The target is pectinesterase from Klebsiella.

Target sequence: MTNSGVQNRLQVNRQTRTLVSNSYIEGDVDIVSGRGAVVFDNTDFRVVNSRTQKEGYVFAPATLKSVTYGFLAINSRFTASGDNVAQLGRSLDVDGNTNGQVVIRDSVINEGFNIAKPWADAVGSNRPFSGNTGTAGCQRQPAA

Starting minibinder: MKEIEITNTEKEVVIFQRGEPDLTIGLDEDVKIVKVKKFEKDGWLYVDIYQSDGSVIKLEFDLD

In silico complex, binder last:
């Protein structure tokens, strides 16, 4: 059985930054969420798939519109088992007062995350990401 | 069964899984950790980290 469900889930509700460093986080859906902002440094993110799930998301921000920033990951590694089995994030609509933003910089992202469409569409309970959402200086590597 | 150990100072929380530091959470200079609340339910450990500015960081760990 490889379904770990949600192994770790982090919900960040601070308006100022929380720093997560030198860490390992795994889960399946919406591993990092919340209404605030967070910085990850030198952290491994792993999406683990289960027999019952066909999708995965690392980030699920619902950051308040009043918060200038959102989720930032630097010098980090993103893996999922398999090819194109996950997305990096989806922006959640909790109460209509959200402006989700995710930036990943100087990191390694394996091919378990969809290359052409790493961020989920704004459908259903999902919102459009802030225009600042994206990756910079990242390497894409083959899935194991 | 997972063993989860949590330690903290006023500025940092470290969470150990199976004796290894898996998660290190630090705070900005202007806030302090005022309380760490833990409870288990239905095979999950919930950890709430309360800060001096009234905010809460929430964690969930699958114990199975």
């Amino acid at each position: 059985m490889t379904n770990s469900g949600v192994q770790n889930r982090l919900q960040v509700n601070r308006q100022t930054r929380t720093l997560v460093s030198n860490s390992y986080i795994e889960g399946d859906v919406d591993i990092v969420s919340g209404r605030g902002a967070v910085v990850f440094d030198n952290t491994d993110f792993r999406v683990v798939n289960s027999r019952t799930q066909k999708e995965g998301y690392v980030f699920a921000p619902a950051t308040l519109k009043s918060v200038t920033y959102g989720f930032l990951a630097i010098n980090s590694r993103f893996t999922a088992s398999g090819d194109n089995v996950a997305q990096l994030g989806r922006s959640l609509d909790v109460d209509g007062n959200t402006n989700g933003q995710v930036v990943i910089r100087d990191s390694v992202i394996n091919e378990g995350f969809n290359i052409a469409k790493p961020w989920a569409d704004a459908v259903g309970s999902n919102r459009p990401f802030s225009g600042n959402t994206g990756t910079a200086g990242c390497q894409r590597q083959p899935a194991a | 069964m997972k063993e989860i150990e949590i330690t903290n100072t006023e500025k940092e929380v470290v969470i150990f899984q199976r004796g290894e530091p898996d998660l290190t959470i630090g705070l900005d200079e202007d806030v302090k950790i005022v309380k760490v609340k833990k409870f288990e339910k239905d095979g999950w450990l919930y950890v709430d980290i309360y800060q001096s500015d009234g905010s809460v960081i929430k964690l969930e760990f699958d114990l199975d």

All structures and binding outcomes here come from a prediction model, and none has been measured.

## Design 1

The binder's K2 grazes target Q7, its D28 grazes target T16 and R17, and its strand residue D62 pairs backbones with target Q7. Does K2->R + D28->H + D62->G leave affinity intact?

No, predicted affinity drops, and the starting design remains the running best. No reliable pose emerges. Glycine may loosen the strand, but the substitutions cannot be judged separately.

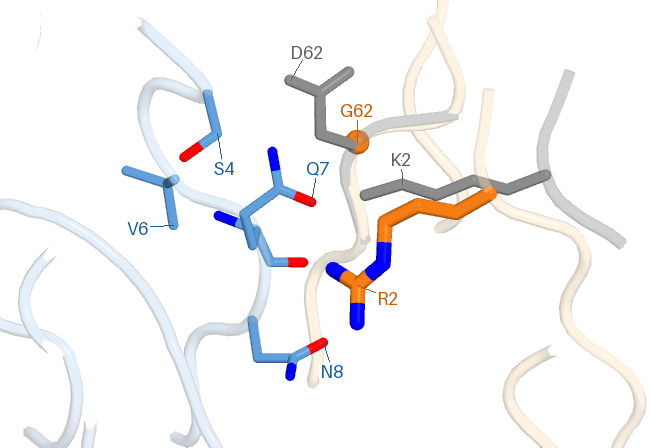
D62->G + K2->R overlaid near target V6, Q7 and N8, with old side chains gray, new ones orange and target residues blue. Only one of the repeated predictions is pictured each time, with dashes for its possible hydrogen bonds; the text follows the consensus of the predictions, so the two can differ.

## Design 2

The binder's strand residue I25 rests against target V20. With I25->L, is binding tightened or loosened?

Loosened, the model predicts, and it cannot place the binder confidently. Isoleucine branches close to the backbone, which probably suits this strand better.

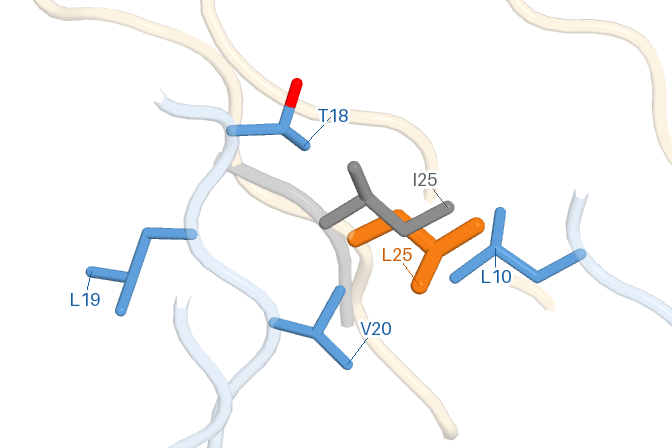
I25->L overlaid near target T18, L19 and V20.

## Design 3

The binder's loop residue E20 has no lasting target contact. Does E20->L reduce affinity?

No, predicted affinity rises greatly, making this the running best. L20 lies against target Y24, while binder Q17 gains a hydrogen bond to that tyrosine's backbone and binder K2 a salt bridge with target E26. Leucine likely offers the ring a nonpolar partner while removing a negative charge near target E26.

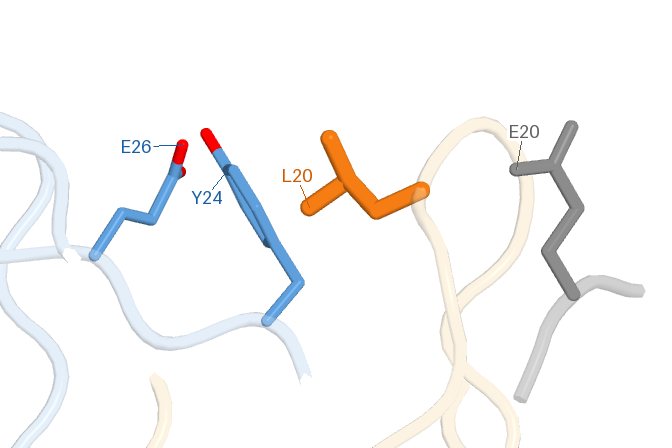
E20->L overlaid near target Y24 and E26.

## Design 4

The binder's L20 now leans on target Y24. Does L20->Q leave affinity intact?

No, computed affinity falls, so leucine stays. Q20 still meets the tyrosine and is also uncharged, which suggests that nonpolar character matters here.

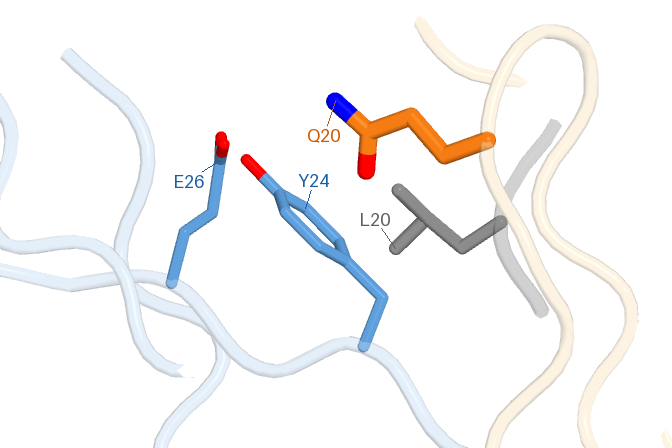
L20->Q beside target Y24 and E26.

## Design 5

Neither the binder's strand residue F16 nor its loop residue L27 consistently reaches the target. With F16->Q + L27->V, is binding tightened or loosened?

Tightened, by the look of the prediction, and both substitutions enter the running best. Q16 still makes no steady contact, and V27 brushes target R17. Binder E60 gains a salt bridge with target R9, while binder K2 loses its bridge and binder I57 its packing against target T18. The benefit may be indirect.

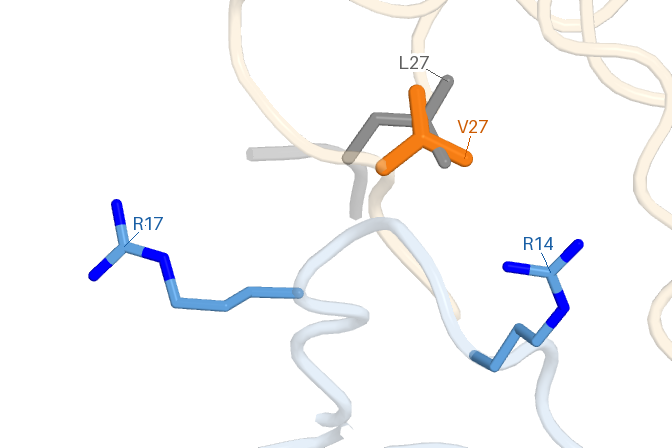
L27->V near target R14 and R17.

## Design 6

The binder's I25 lightly touches target L10 and T18 through V20. Its D62 pairs backbones with target G5 and V6, and its L63 grazes that glycine. Does I25->L + D62->E + L63->R reduce affinity?

Yes, modelled affinity decreases, and none is kept. L25 packs against target T18 and V20, but E62 loses the backbone pairing and R63 finds no partner. That lost pairing may contribute, as may I25->L, already unfavorable alone.

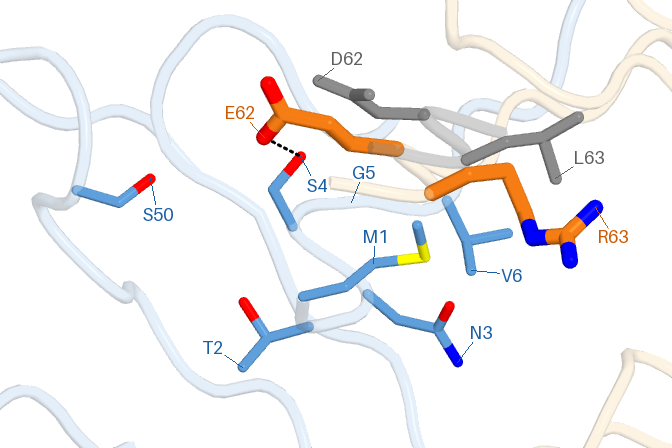
D62->E + L63->R near target G5, V6 and S50.

## Design 7

The binder's loop residue D22 pairs backbones with target Y24, and its terminal D64 skims the target's first few residues. Does D22->N + D64->N leave affinity intact?

Yes, predicted affinity holds, and the running best stands. N22 keeps the backbone bond, while N64 loses touch. The pose shifts, with binder K58 pairing with target Q7 instead of Q11, so gains and losses may cancel.

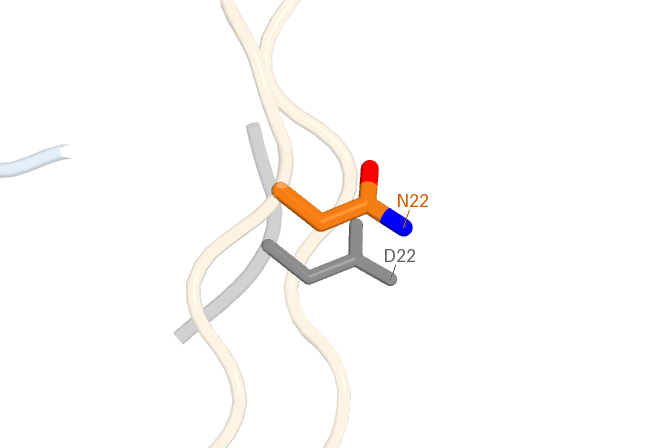
D22->N, with no target residue close enough to draw.

## Design 8

The binder's V27 brushes target R17, and its strand residue K58 packs and pairs backbones with target Q11. With V27->W + K58->R, is binding tightened or loosened?

Greatly loosened in the prediction, so both are discarded. W27 only skims target R17 and T18, while R58 gives up target Q11 and grazes target R9. The larger side chains may disturb the strand pairing, though neither is tested alone.

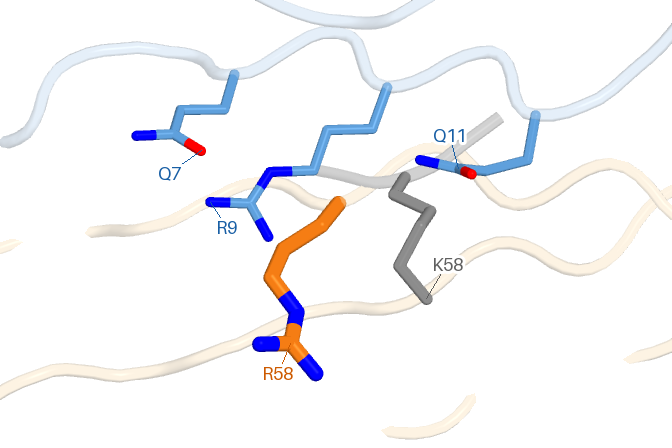
K58->R near target Q7, R9 and Q11.

## Design 9

The binder's L20 rests on target Y24. Its strand residue E60 holds target R9 through packing, a backbone hydrogen bond and a salt bridge. Does L20->Q + E60->G reduce affinity?

Yes, expected affinity falls sharply, and both are dropped. No dependable pose remains. L20->Q is unfavorable alone, and glycine probably adds to the cost by removing the charge and making the strand more flexible.

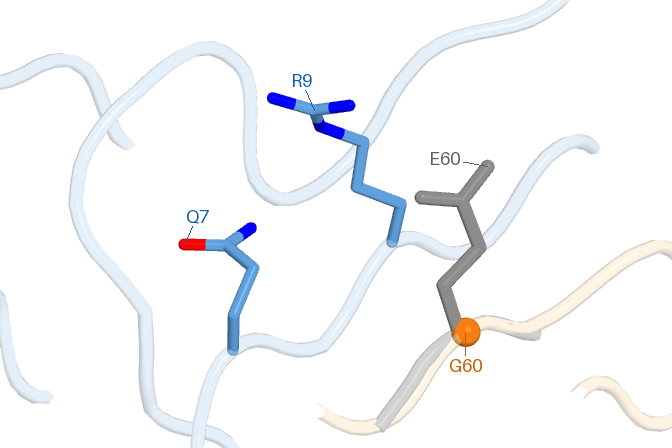
E60->G overlaid near target Q7 and R9.

## Design 10

The binder's strand residue I57 lightly touches target L10, Q11 and T18. Does I57->V leave affinity intact?

No, predicted affinity drops, so isoleucine stays. V57 packs against target L10 and T18, but binder K58 and E60 lose their backbone bonds and binder L59 its packing. The shorter side chain may fit only by displacing its strand.

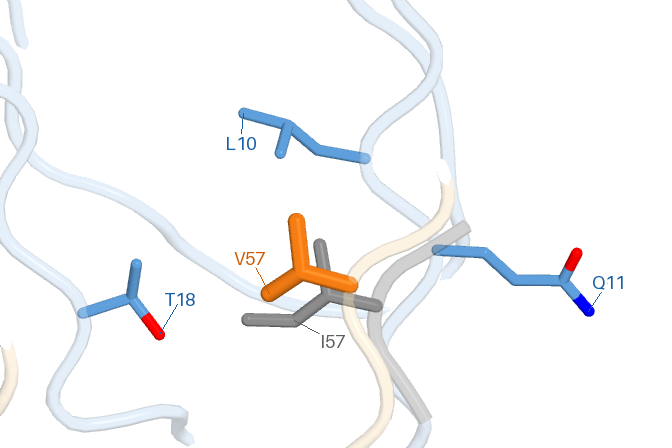
I57->V beside target L10, Q11 and T18.

## Design 11

The binder's loop residue P21 sits against target Y24, its strand residue G26 pairs backbones with target L19, and its D64 skims the target's N-terminus. With P21->I + G26->Y + D64->M, is binding tightened or loosened?

Much loosened, the model predicts, and none is retained. Y26 keeps the backbone bond and adds packing against target L19 and S21, while M64 makes only glancing contact. However, I21 and binder L20 both leave target Y24, hinting that proline shapes this loop.

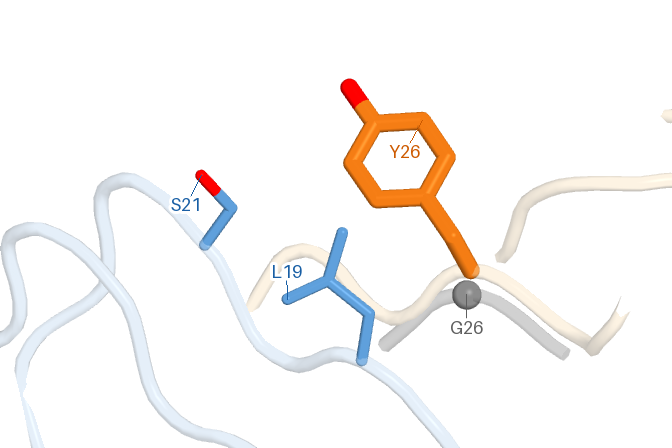
G26->Y beside target L19 and S21.

## Design 12

The binder's strand residue S55 grazes target N13. Does S55->D reduce affinity?

No, computed affinity seems steady, and serine stays. D55 brushes target N13, R14 and T16 without forming a salt bridge, so the charge apparently adds little.

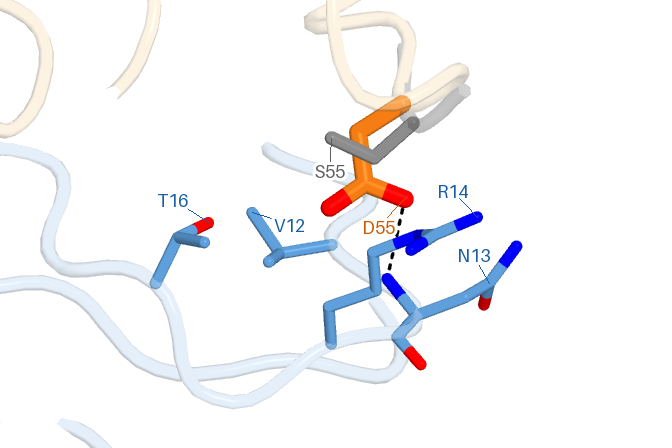
S55->D near target N13, R14 and T16.

## Design 13

The binder's D22 pairs backbones with target Y24, and its strand residue L23 nestles against target I25. Does D22->Y + L23->F leave affinity intact?

No, predicted affinity plunges, and neither is kept. The model finds no convincing pose, perhaps because one or both rings crowd the junction of loop and strand.

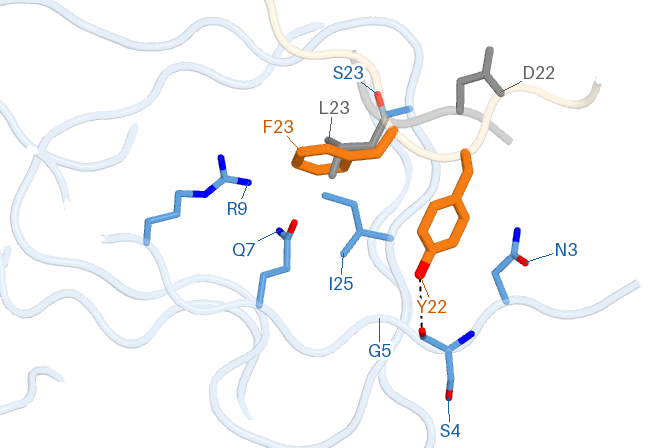
D22->Y + L23->F overlaid near target S23 and I25.

## Design 14

The binder's D22, G26 and D62 make backbone hydrogen bonds with target Y24, L19 and the G5–V6 pair, respectively. With D22->N + G26->T + D62->N, is binding tightened or loosened?

Tightened in the prediction, and all three join the running best. N22 and T26 preserve their backbone bonds, N62 only grazes target N3 and G5, and binder E60 loses its salt bridge. The contacts do not explain the gain. Threonine's preference for strands could help, but no design isolates it.

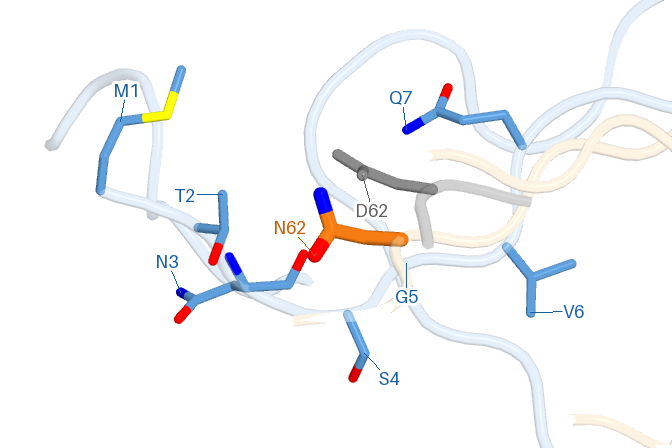
D62->N near target N3, G5 and V6.

## Design 15

The binder's K2 has no steady contact, while its loop residue D30 grazes target T16 and its S55 grazes target N13. Does K2->R + D30->S + S55->D reduce affinity?

No, modelled affinity hardly moves, and the running best stands. S30 still brushes target T16, and D55 loses contact. R2 forms a salt bridge with target E26, possibly too exposed to water to add much.

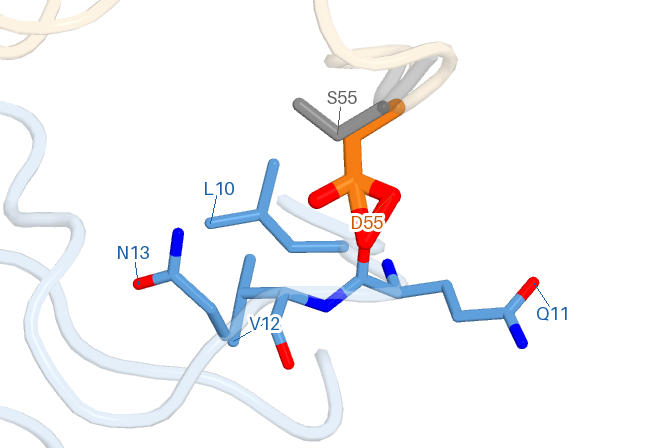
S55->D near target Q11, V12 and N13.

## Design 16

The binder's S55 skims target N13, and its K58 now only brushes target R9 and L10. Does S55->D + K58->F leave affinity intact?

Yes, expected affinity is intact, though neither is adopted. D55 packs against target Q11 and T16, F58 lies against target R9, and binder K2 regains its bridge to target E26. These contacts appear to contribute little overall.

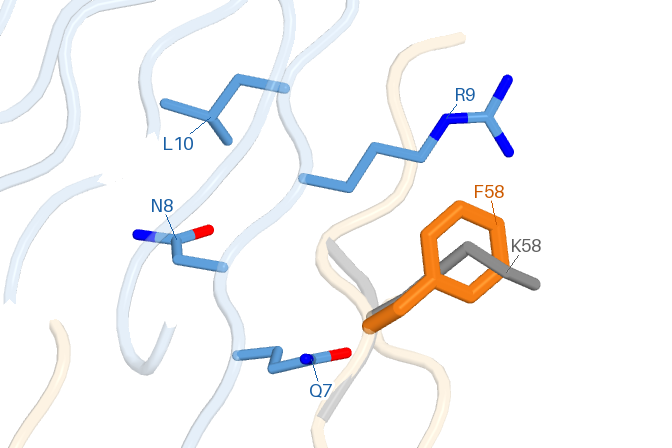
K58->F near target R9 and L10.

## Design 17

The binder's S55 still just reaches target N13. With S55->D alone in this running best, is binding tightened or loosened?

Seemingly neither, according to the prediction, so serine remains. D55 makes the same faint contact, suggesting a peripheral position.

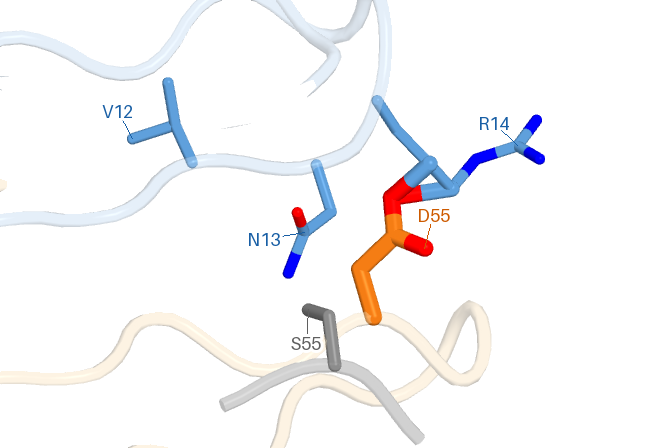
S55->D near target V12, N13 and R14.

## Design 18

The binder's K2 lacks a steady partner, and its S55 and V56 graze target N13 and Q11, respectively. Does K2->R + S55->D + V56->E reduce affinity?

No, predicted affinity seems steady, and none is carried forward. R2 forms a hydrogen bond with target T2 and a salt bridge with target E26. E56 pairs both backbone and charge with target R9, D55 makes light contacts, and binder W44 meets target N3. These largely polar gains may merely replace interactions with water.

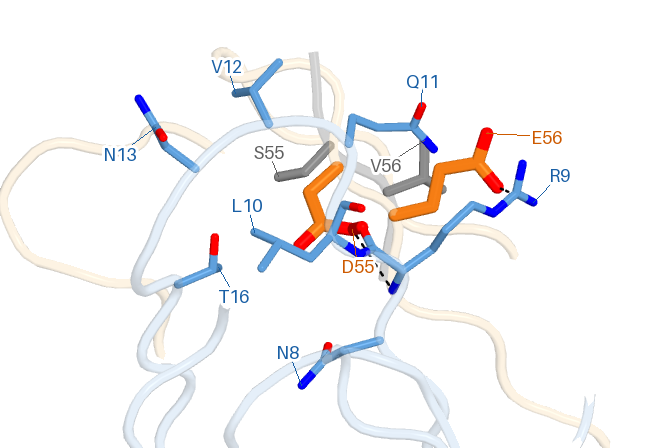
S55->D + V56->E near target R9, Q11 and T16.

## What the target wants

Design 14 is the best overall, with a confidently modelled interface and far stronger predicted binding than the start. It carries F16->Q + E20->L + D22->N + G26->T + L27->V + D62->N.

Final sequence: MKEIEITNTEKEVVIQQRGLPNLTITVDEDVKIVKVKKFEKDGWLYVDIYQSDGSVIKLEFNLD

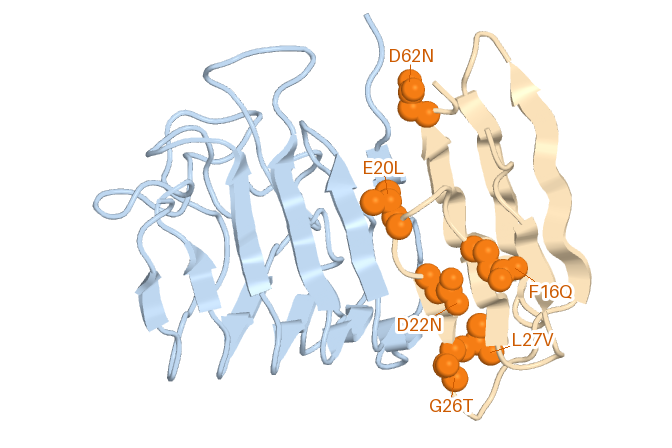
The final complex, with the target pale blue, the binder pale orange and substituted side chains as orange spheres.

The predictions favor a binder strand running along target L19 through Y24, held by backbone hydrogen bonds from binder N22, T24 and T26. Compact polar side chains suit those positions, with isoleucine preferred at 25. Binder D28 and W44 add contacts with target R17 and Q7, respectively.

The clearest preference is for nonpolar packing on target Y24, supplied by binder L20 and P21, with binder Q17 bonding to the tyrosine's backbone. Beside this patch, binder L23 provides an aliphatic partner for target I25.

The predictions argue against glutamate or glutamine at binder position 20, leucine at 25 and valine at 57. Aromatics at 22, 23, 26 or 27 and glycine at 60 or 62 also fare poorly, though only tested in combinations. Extra salt bridges to target R9 or E26 bring no dependable predicted gain.